Reading a nanobody interface edit by edit

The target is a soluble ligand binding domain-containing protein from Coraliomargarita sinensis, possibly one domain of it: MVTVLGHGVVEGKEGHYYFKTGYTLRQLLTDGTVELIKYPARVIRIQRESDKKKIISVDRKKLIEDPNIDGFTLKEGDIIYITEPFL

The starting binder is a 123-residue nanobody: QVQLVESGGGLVQAGGSLRLSCAASGATYSPFIMTWFRQAPGKEREFVAAVYWSSGRTTYLPSVKGRFTISRDNAKNTVYLQMSSLKPEDTAVYYCGGLYLVDRSTDEWRNYWGQGTQVTVSS

Predicted starting complex, target first:
Amino acid sequence: MVTVLGHGVVEGKEGHYYFKTGYTLRQLLTDGTVELIKYPARVIRIQRESDKKKIISVDRKKLIEDPNIDGFTLKEGDIIYITEPFL
Amino acid sequence: QVQLVESGGGLVQAGGSLRLSCAASGATYSPFIMTWFRQAPGKEREFVAAVYWSSGRTTYLPSVKGRFTISRDNAKNTVYLQMSSLKPEDTAVYYCGGLYLVDRSTDEWRNYWGQGTQVTVSS
Repeated sequence: MVTVLGHGVVEGKEGHYYFKTGYTLRQLLTDGTVELIKYPARVIRIQRESDKKKIISVDRKKLIEDPNIDGFTLKEGDIIYITEPFL
Repeated sequence: QVQLVESGGGLVQAGGSLRLSCAASGATYSPFIMTWFRQAPGKEREFVAAVYWSSGRTTYLPSVKGRFTISRDNAKNTVYLQMSSLKPEDTAVYYCGGLYLVDRSTDEWRNYWGQGTQVTVSS
């Protein structure tokens, strides 16, 4: 289970998302599982349960568009922040 | 150097109410989002509520929607969770969390957590 939060997610679609081992952030963003606003922030922020102090930053555009970029395997307890563009 | 301190937990009968507080100190910038999570013994930590600091918009776990209210007081750098119609299944340690921008020039972000406050709901 992961938690998806932020103004980049369509209102009412924030919350818990369930997945099988090996599921990736690329899949979460592209297979229709999470609904995003038209122009979400380019950088996605992730807190991992194994190191709650650190924020992992993932380029959403590169993740989706570049097949050579690792898909970023999700782990139990991940908190995924998808925000509005930061001006 | 952000520190979050929860308070207001305790023992309450089913149907009762509690108000949790989360006081923030040491922040240079306002948070982007403040959250409440909870964890019961032997269970995964679960999301309860969030408030987006600039807009004030809120989001809730479906099972607490209508019973819990997250709110903020910008002047006091404090987030609240007003809990009503409490059920035994709400028994957990409640953790306050906050996502902060730490350094604009390097785009450095950190997520901070409080120590937790115990809420126990008896039947």

The site spans target strands carrying L5, Q47, I79 and Y81, and loops carrying G6, H7, E14 and I55. All three binder CDR loops and part of its framework meet it. Numbering is sequential along each chain, not by an antibody scheme, and every edit is to the binder. All structures and effects on binding are computed, not measured.

1. Binder T35 grazes target L5, L99 rests against target I55 and Y81, and R110 skims target K53 and I55. Do T35R, L99E and R110G together compromise binding? Yes, predicted binding suffers severely, and the starting design stays. The variant cannot be placed reliably. Charges beside a hydrophobic patch may be responsible, but no edit is isolated.

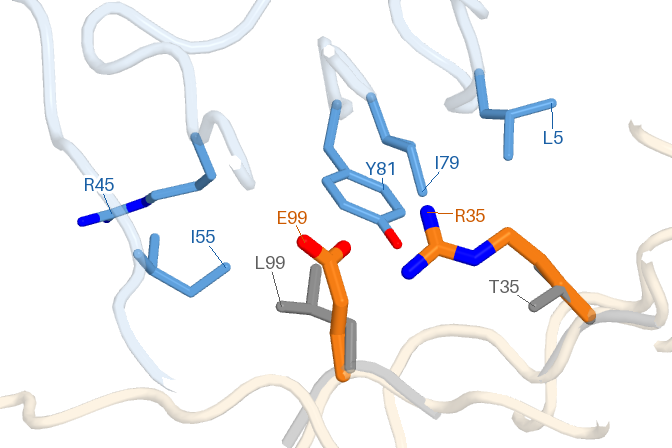
L99E and T35R are overlaid on the earlier pose near target L5, I55 and Y81, with old side chains gray, new ones orange and target residues blue. Throughout, dashed lines are the polar contacts of just the one model drawn; some don't hold up in repeat predictions, and the text doesn't count them.

2. Binder F32, in CDR1, has no consistent target contact. Is binding tighter, looser or the same with F32W? It is predicted to be tighter, and the edit is kept. Tryptophan lies against target G6, Y81 and T83, so its larger ring probably reaches surface that phenylalanine misses.

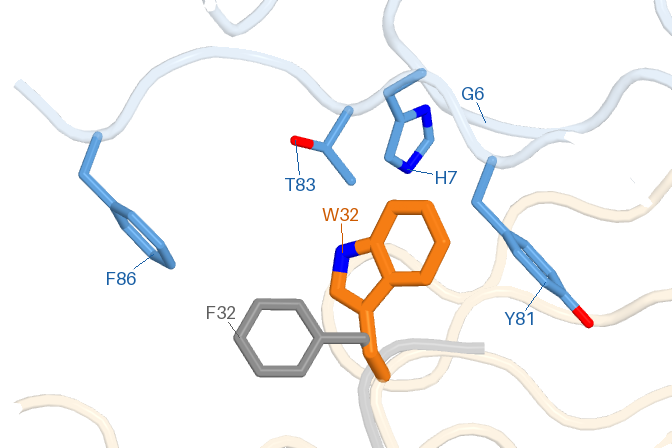
F32W is shown with target G6, Y81 and T83.

3. Binder N111, in CDR3, hydrogen-bonds to target Q47 and Y81. Does binding rise after N111Q? Yes, predicted binding rises, making this the best design so far. Glutamine keeps the Y81 bond and nestles against target Q47 and I55, while binder R45 gains a bond to Q47. The I55 contact and rearranged neighbors may both help.

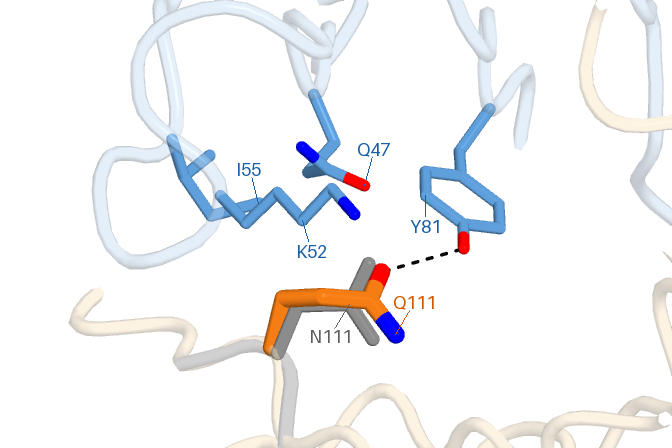
N111Q is shown with target Q47, I55 and Y81.

4. Binder Q111 now touches target Q47, I55 and Y81. Does Q111H compromise binding? Yes, modelled binding weakens, and glutamine stays. Histidine retains those partners and adds a backbone bond to target K53, but binder R57 loses its salt bridge to target E11. The rigid ring may shift the binder at the expense of distant contacts.

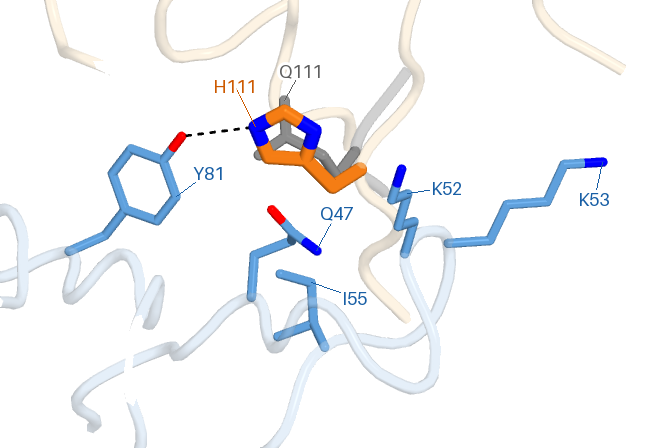
Q111H is shown with target Q47, K53, I55 and Y81.

5. Binder R104, in CDR3, hydrogen-bonds to the backbone of target F86. What is the verdict on R104K: tighter, looser or the same? Predicted binding is about the same, and the edit is not kept. Lysine makes the same bond, suggesting that either long, positive side chain can serve.

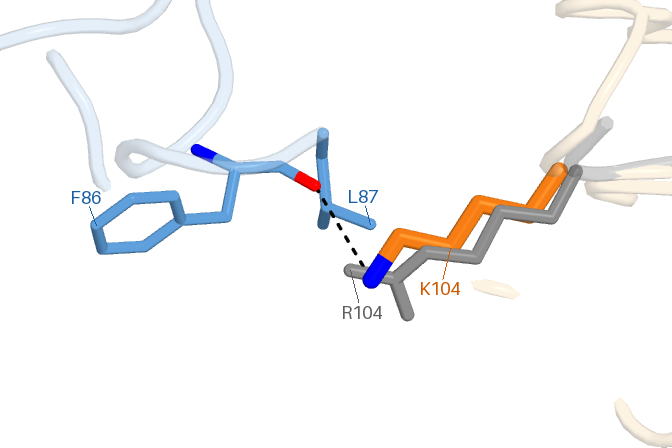
R104K is shown with target F86 and L87.

6. Binder Y52, in CDR2, lies against target G6 and H7 and hydrogen-bonds to the G6 backbone and target E14. Does binding rise after Y52T? No, predicted binding falls sharply, so tyrosine stays. Threonine touches and bonds to H7 alone, apparently too short to bridge G6 and E14.

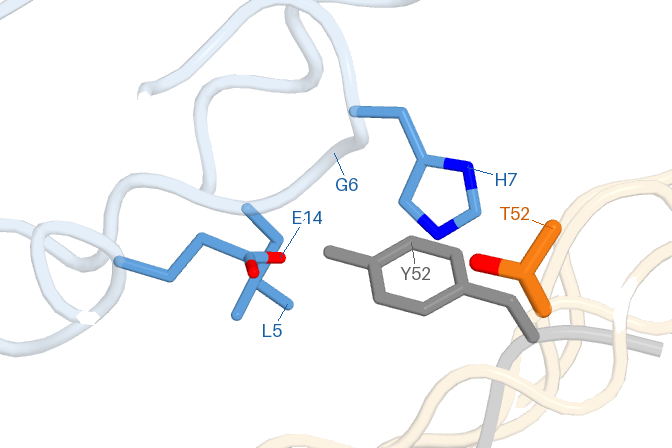
Y52T is shown with target G6, H7 and E14.

7. In the best design so far, binder W32 covers target G6, Y81 and T83 and hydrogen-bonds to target E84. Does W32D compromise binding? Yes, binding is predicted to weaken, and the edit is dropped. Aspartate only brushes T83. Lost ring packing is a likely cause, perhaps compounded by repulsion from E84.

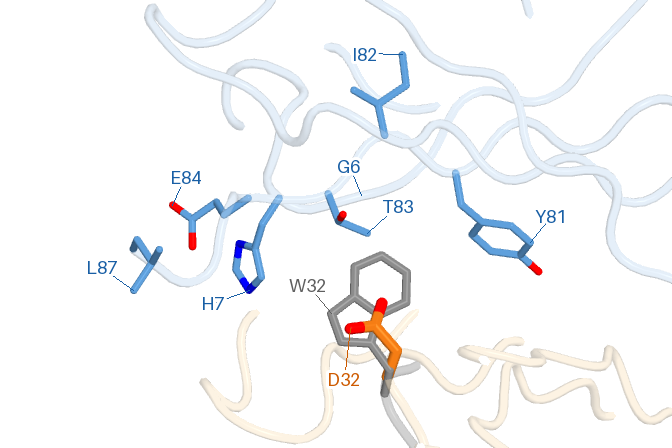
W32D is shown with target G6, Y81, T83 and E84.

8. Binder T59, in CDR2, sits against target E14. Is binding tighter, looser or the same with T59R? It is predicted to be much looser, so threonine stays. Arginine forms a salt bridge with E14 and touches target E11, but binder R57 loses its E11 packing and its bond to target H7. The neighboring arginines may compete for room.

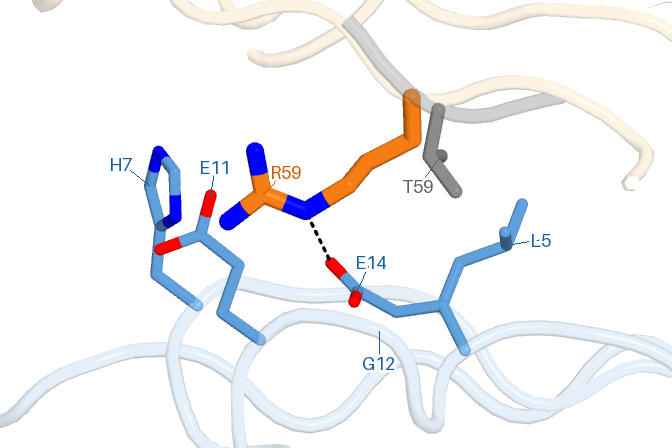
T59R is shown with target H7, E11 and E14.

9. Binder Q111 meets target Q47, I55 and Y81 with a neutral side chain. Does binding rise after Q111E? No, computed binding drops steeply, and glutamine remains. Glutamate bonds to Q47 and Y81 but leaves I55, and binder W113 loses its Q47 bond. Partly burying a negative charge probably costs more than the bonds repay.

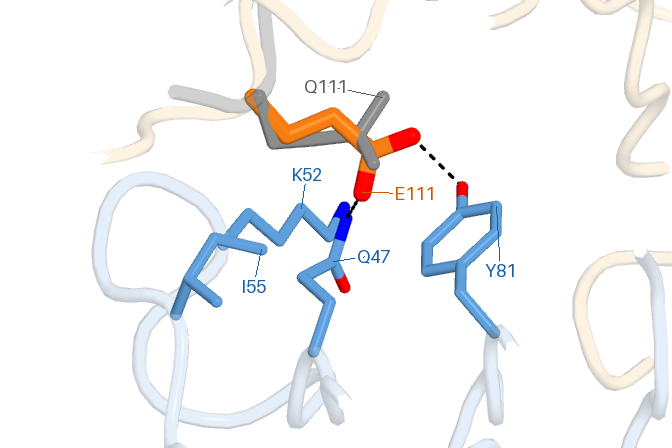
Q111E is shown with target Q47, I55 and Y81.

10. Binder Y52 spans target G6, H7 and E14. Does Y52G compromise binding? Yes, the predicted loss is large, and the variant is set aside. Glycine scarcely reaches H7. Binder R57 and T59 gain hydrogen bonds, but these apparently cannot replace the ring and its hydroxyl.

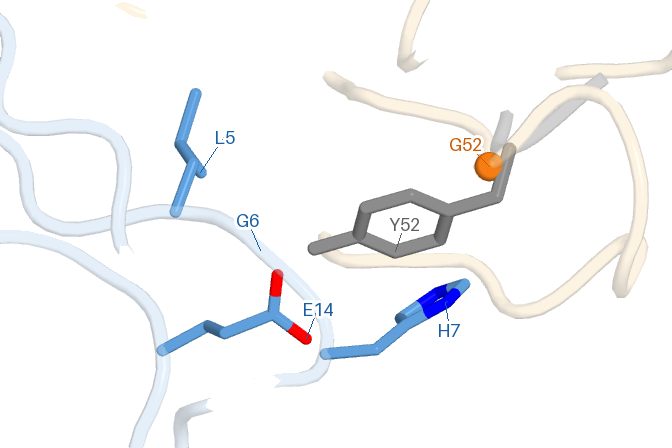
Y52G is shown with target G6, H7 and E14.

11. Binder W32 contacts target G6, Y81, T83 and E84, S55 in CDR2 bonds to target H7, and R104 bonds to the target F86 backbone. What is the verdict on W32Y, S55D and R104L together? Predicted binding is tighter, and all three are carried forward. Tyrosine lies against target G6, T83, E84 and L87, bonding to E84 and the H7 backbone. Aspartate keeps the H7 bond, while leucine only grazes F86. Tyrosine's link between two target loops may help, but no single edit can be credited.

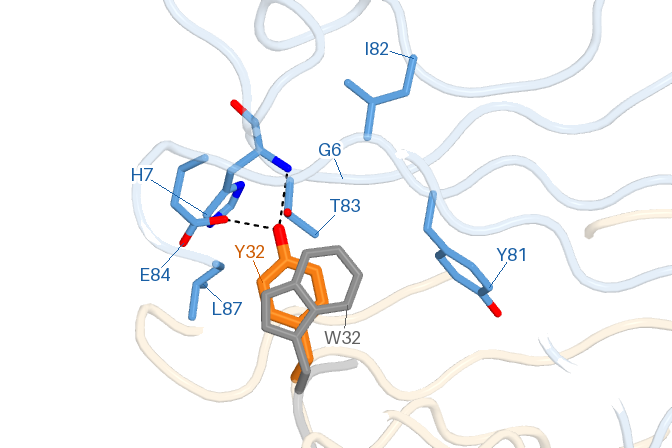
W32Y is shown with target G6, H7, T83, E84 and L87.

12. Binder T35 skims target L5, Y52 holds target G6, H7 and E14, and W109 in CDR3 leans on target R45 and L87. Does binding rise after T35K, Y52N and W109Y? No, predicted binding plunges, and none is kept. No reliable pose emerges to explain why, though losing Y52 is a plausible contributor given variants 6 and 10.

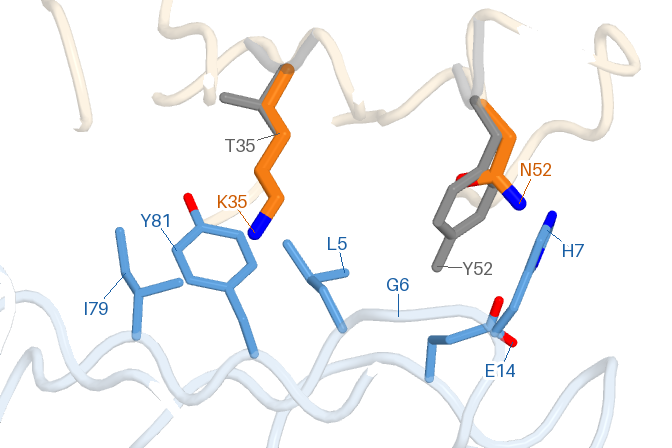
Y52N and T35K are overlaid on the earlier pose near target L5, G6, H7 and E14.

13. Binder D55 hydrogen-bonds to target H7. Does D55N compromise binding? No, predicted binding is essentially intact, though aspartate stays. Asparagine makes only slight contact with H7, suggesting that neither the charge nor this bond is essential.

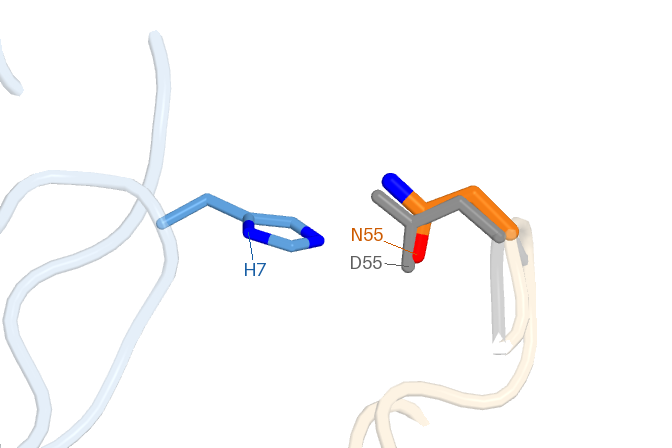
D55N is shown with target H7.

14. Binder Y32 links the target loops around H7 and E84, L104 grazes target F86, and Q111 meets target Q47, I55 and Y81. Is binding tighter, looser or the same with Y32Q, L104R and Q111S? It is predicted to be looser, and all three are dropped. Glutamine merely brushes F86, arginine rests against F86, and serine bonds to the target K52 backbone. Losing the aromatic ring may matter most, but the effects are entangled.

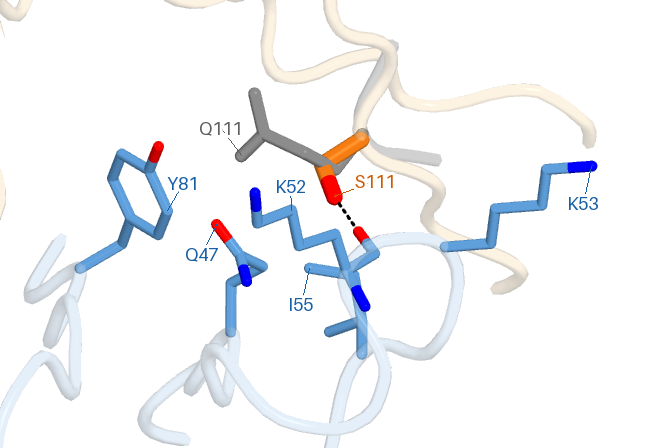
Q111S is shown with target Q47, K52, I55 and Y81.

15. Binder Y52 combines packing against target G6 and H7 with bonds to target G6 and E14. Does binding rise after Y52W? No, modelled binding falls far, and tyrosine stays. Tryptophan touches all three residues but makes neither bond, which suggests that aromatic bulk needs a well-placed hydroxyl here.

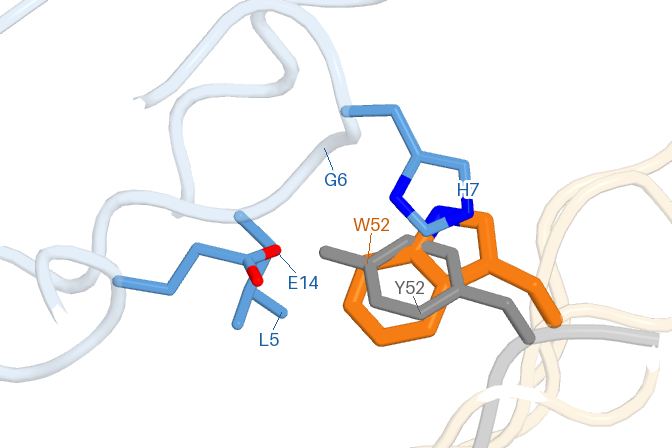
Y52W is shown with target G6, H7 and E14.

16. Binder Y52 again starts against target G6, H7 and E14. Does Y52V compromise binding? Yes, predicted binding declines, and the edit is discarded. Valine touches only H7, and binder F47 loses its hold on target H16. New bonds from binder R57 to the target backbone at G6 and V9 may explain why the loss is milder than for other replacements here.

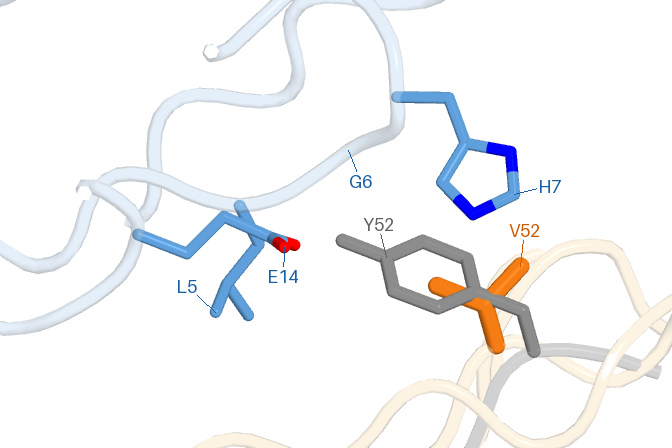
Y52V is shown with target G6, H7 and E14.

17. Binder L104 hardly meets target F86. What is the verdict on L104W? Predicted binding is about the same, so leucine remains. Tryptophan only skims target L87, while binder Y32 loses its contact there. This position seems too peripheral for extra bulk to help.

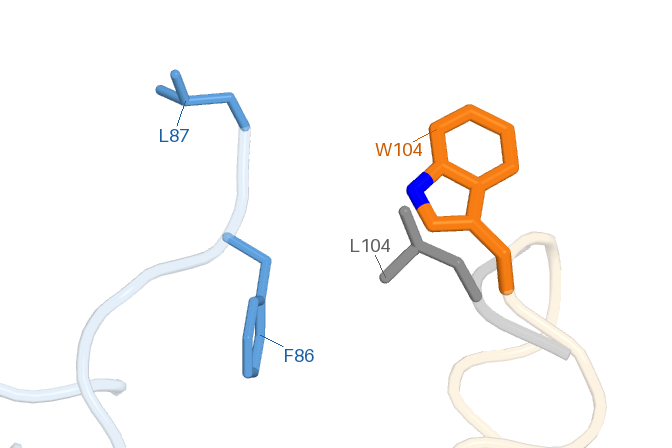
L104W is shown with target F86 and L87.

18. Binder Q111 rests against target Q47 and I55 and bonds to target Y81. Does binding rise after Q111S alone? No, predicted binding stays roughly flat, and glutamine is retained. Serine keeps only the I55 contact, so the Y81 bond appears dispensable. The loss in variant 14 therefore probably comes from its other edits or from the combination.

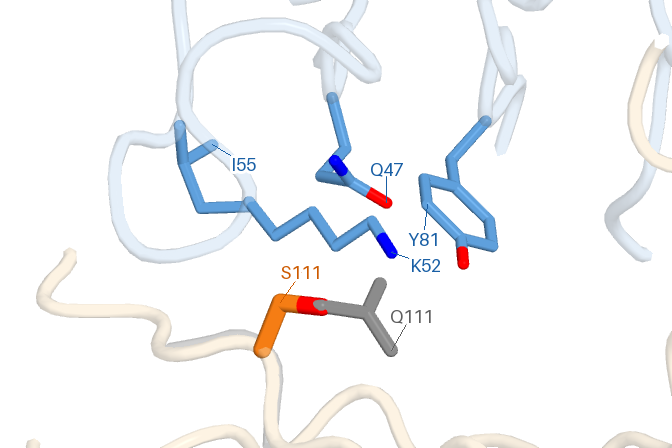
Q111S is shown with target Q47, I55 and Y81.

The best design overall is variant 11, which carries F32Y, S55D, R104L and N111Q relative to the start. Its interface is modelled with confidence, and it is predicted to bind far better than the starting design: QVQLVESGGGLVQAGGSLRLSCAASGATYSPYIMTWFRQAPGKEREFVAAVYWSDGRTTYLPSVKGRFTISRDNAKNTVYLQMSSLKPEDTAVYYCGGLYLVDLSTDEWRQYWGQGTQVTVSS

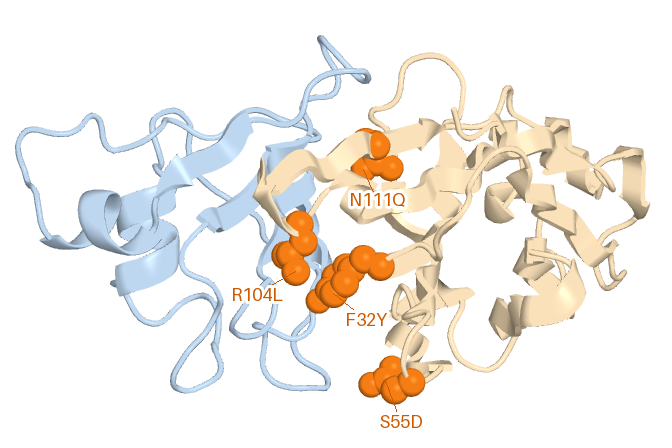
The final complex shows the target in pale blue and the binder in pale orange, with side chains that differ from the start as orange spheres.

The predictions favor a binder that holds the target's G6 and H7 loop with two aromatic side chains. Binder position 52 needs tyrosine, which also bonds to target E14 and outperforms every replacement tried. Position 32 favors a ring that can hydrogen-bond, tyrosine or tryptophan, reaching target T83 and E84. Position 111 suits neutral glutamine or serine beside target I55, while positions 55 and 104 tolerate the single edits tried.

Binder I33, F37, F47, L99 and W113 cover the target's L5, I79 and Y81 patch, binder R57 pairs with target E11 and E14, and binder D107 and W109 meet target R45, though none is tested alone. The predictions argue against replacing binder Y52, and against aspartate at 32, arginine at 59, and histidine or glutamate at 111. Charges at 35 and 99 are also suspect, though only on the evidence of combined edits.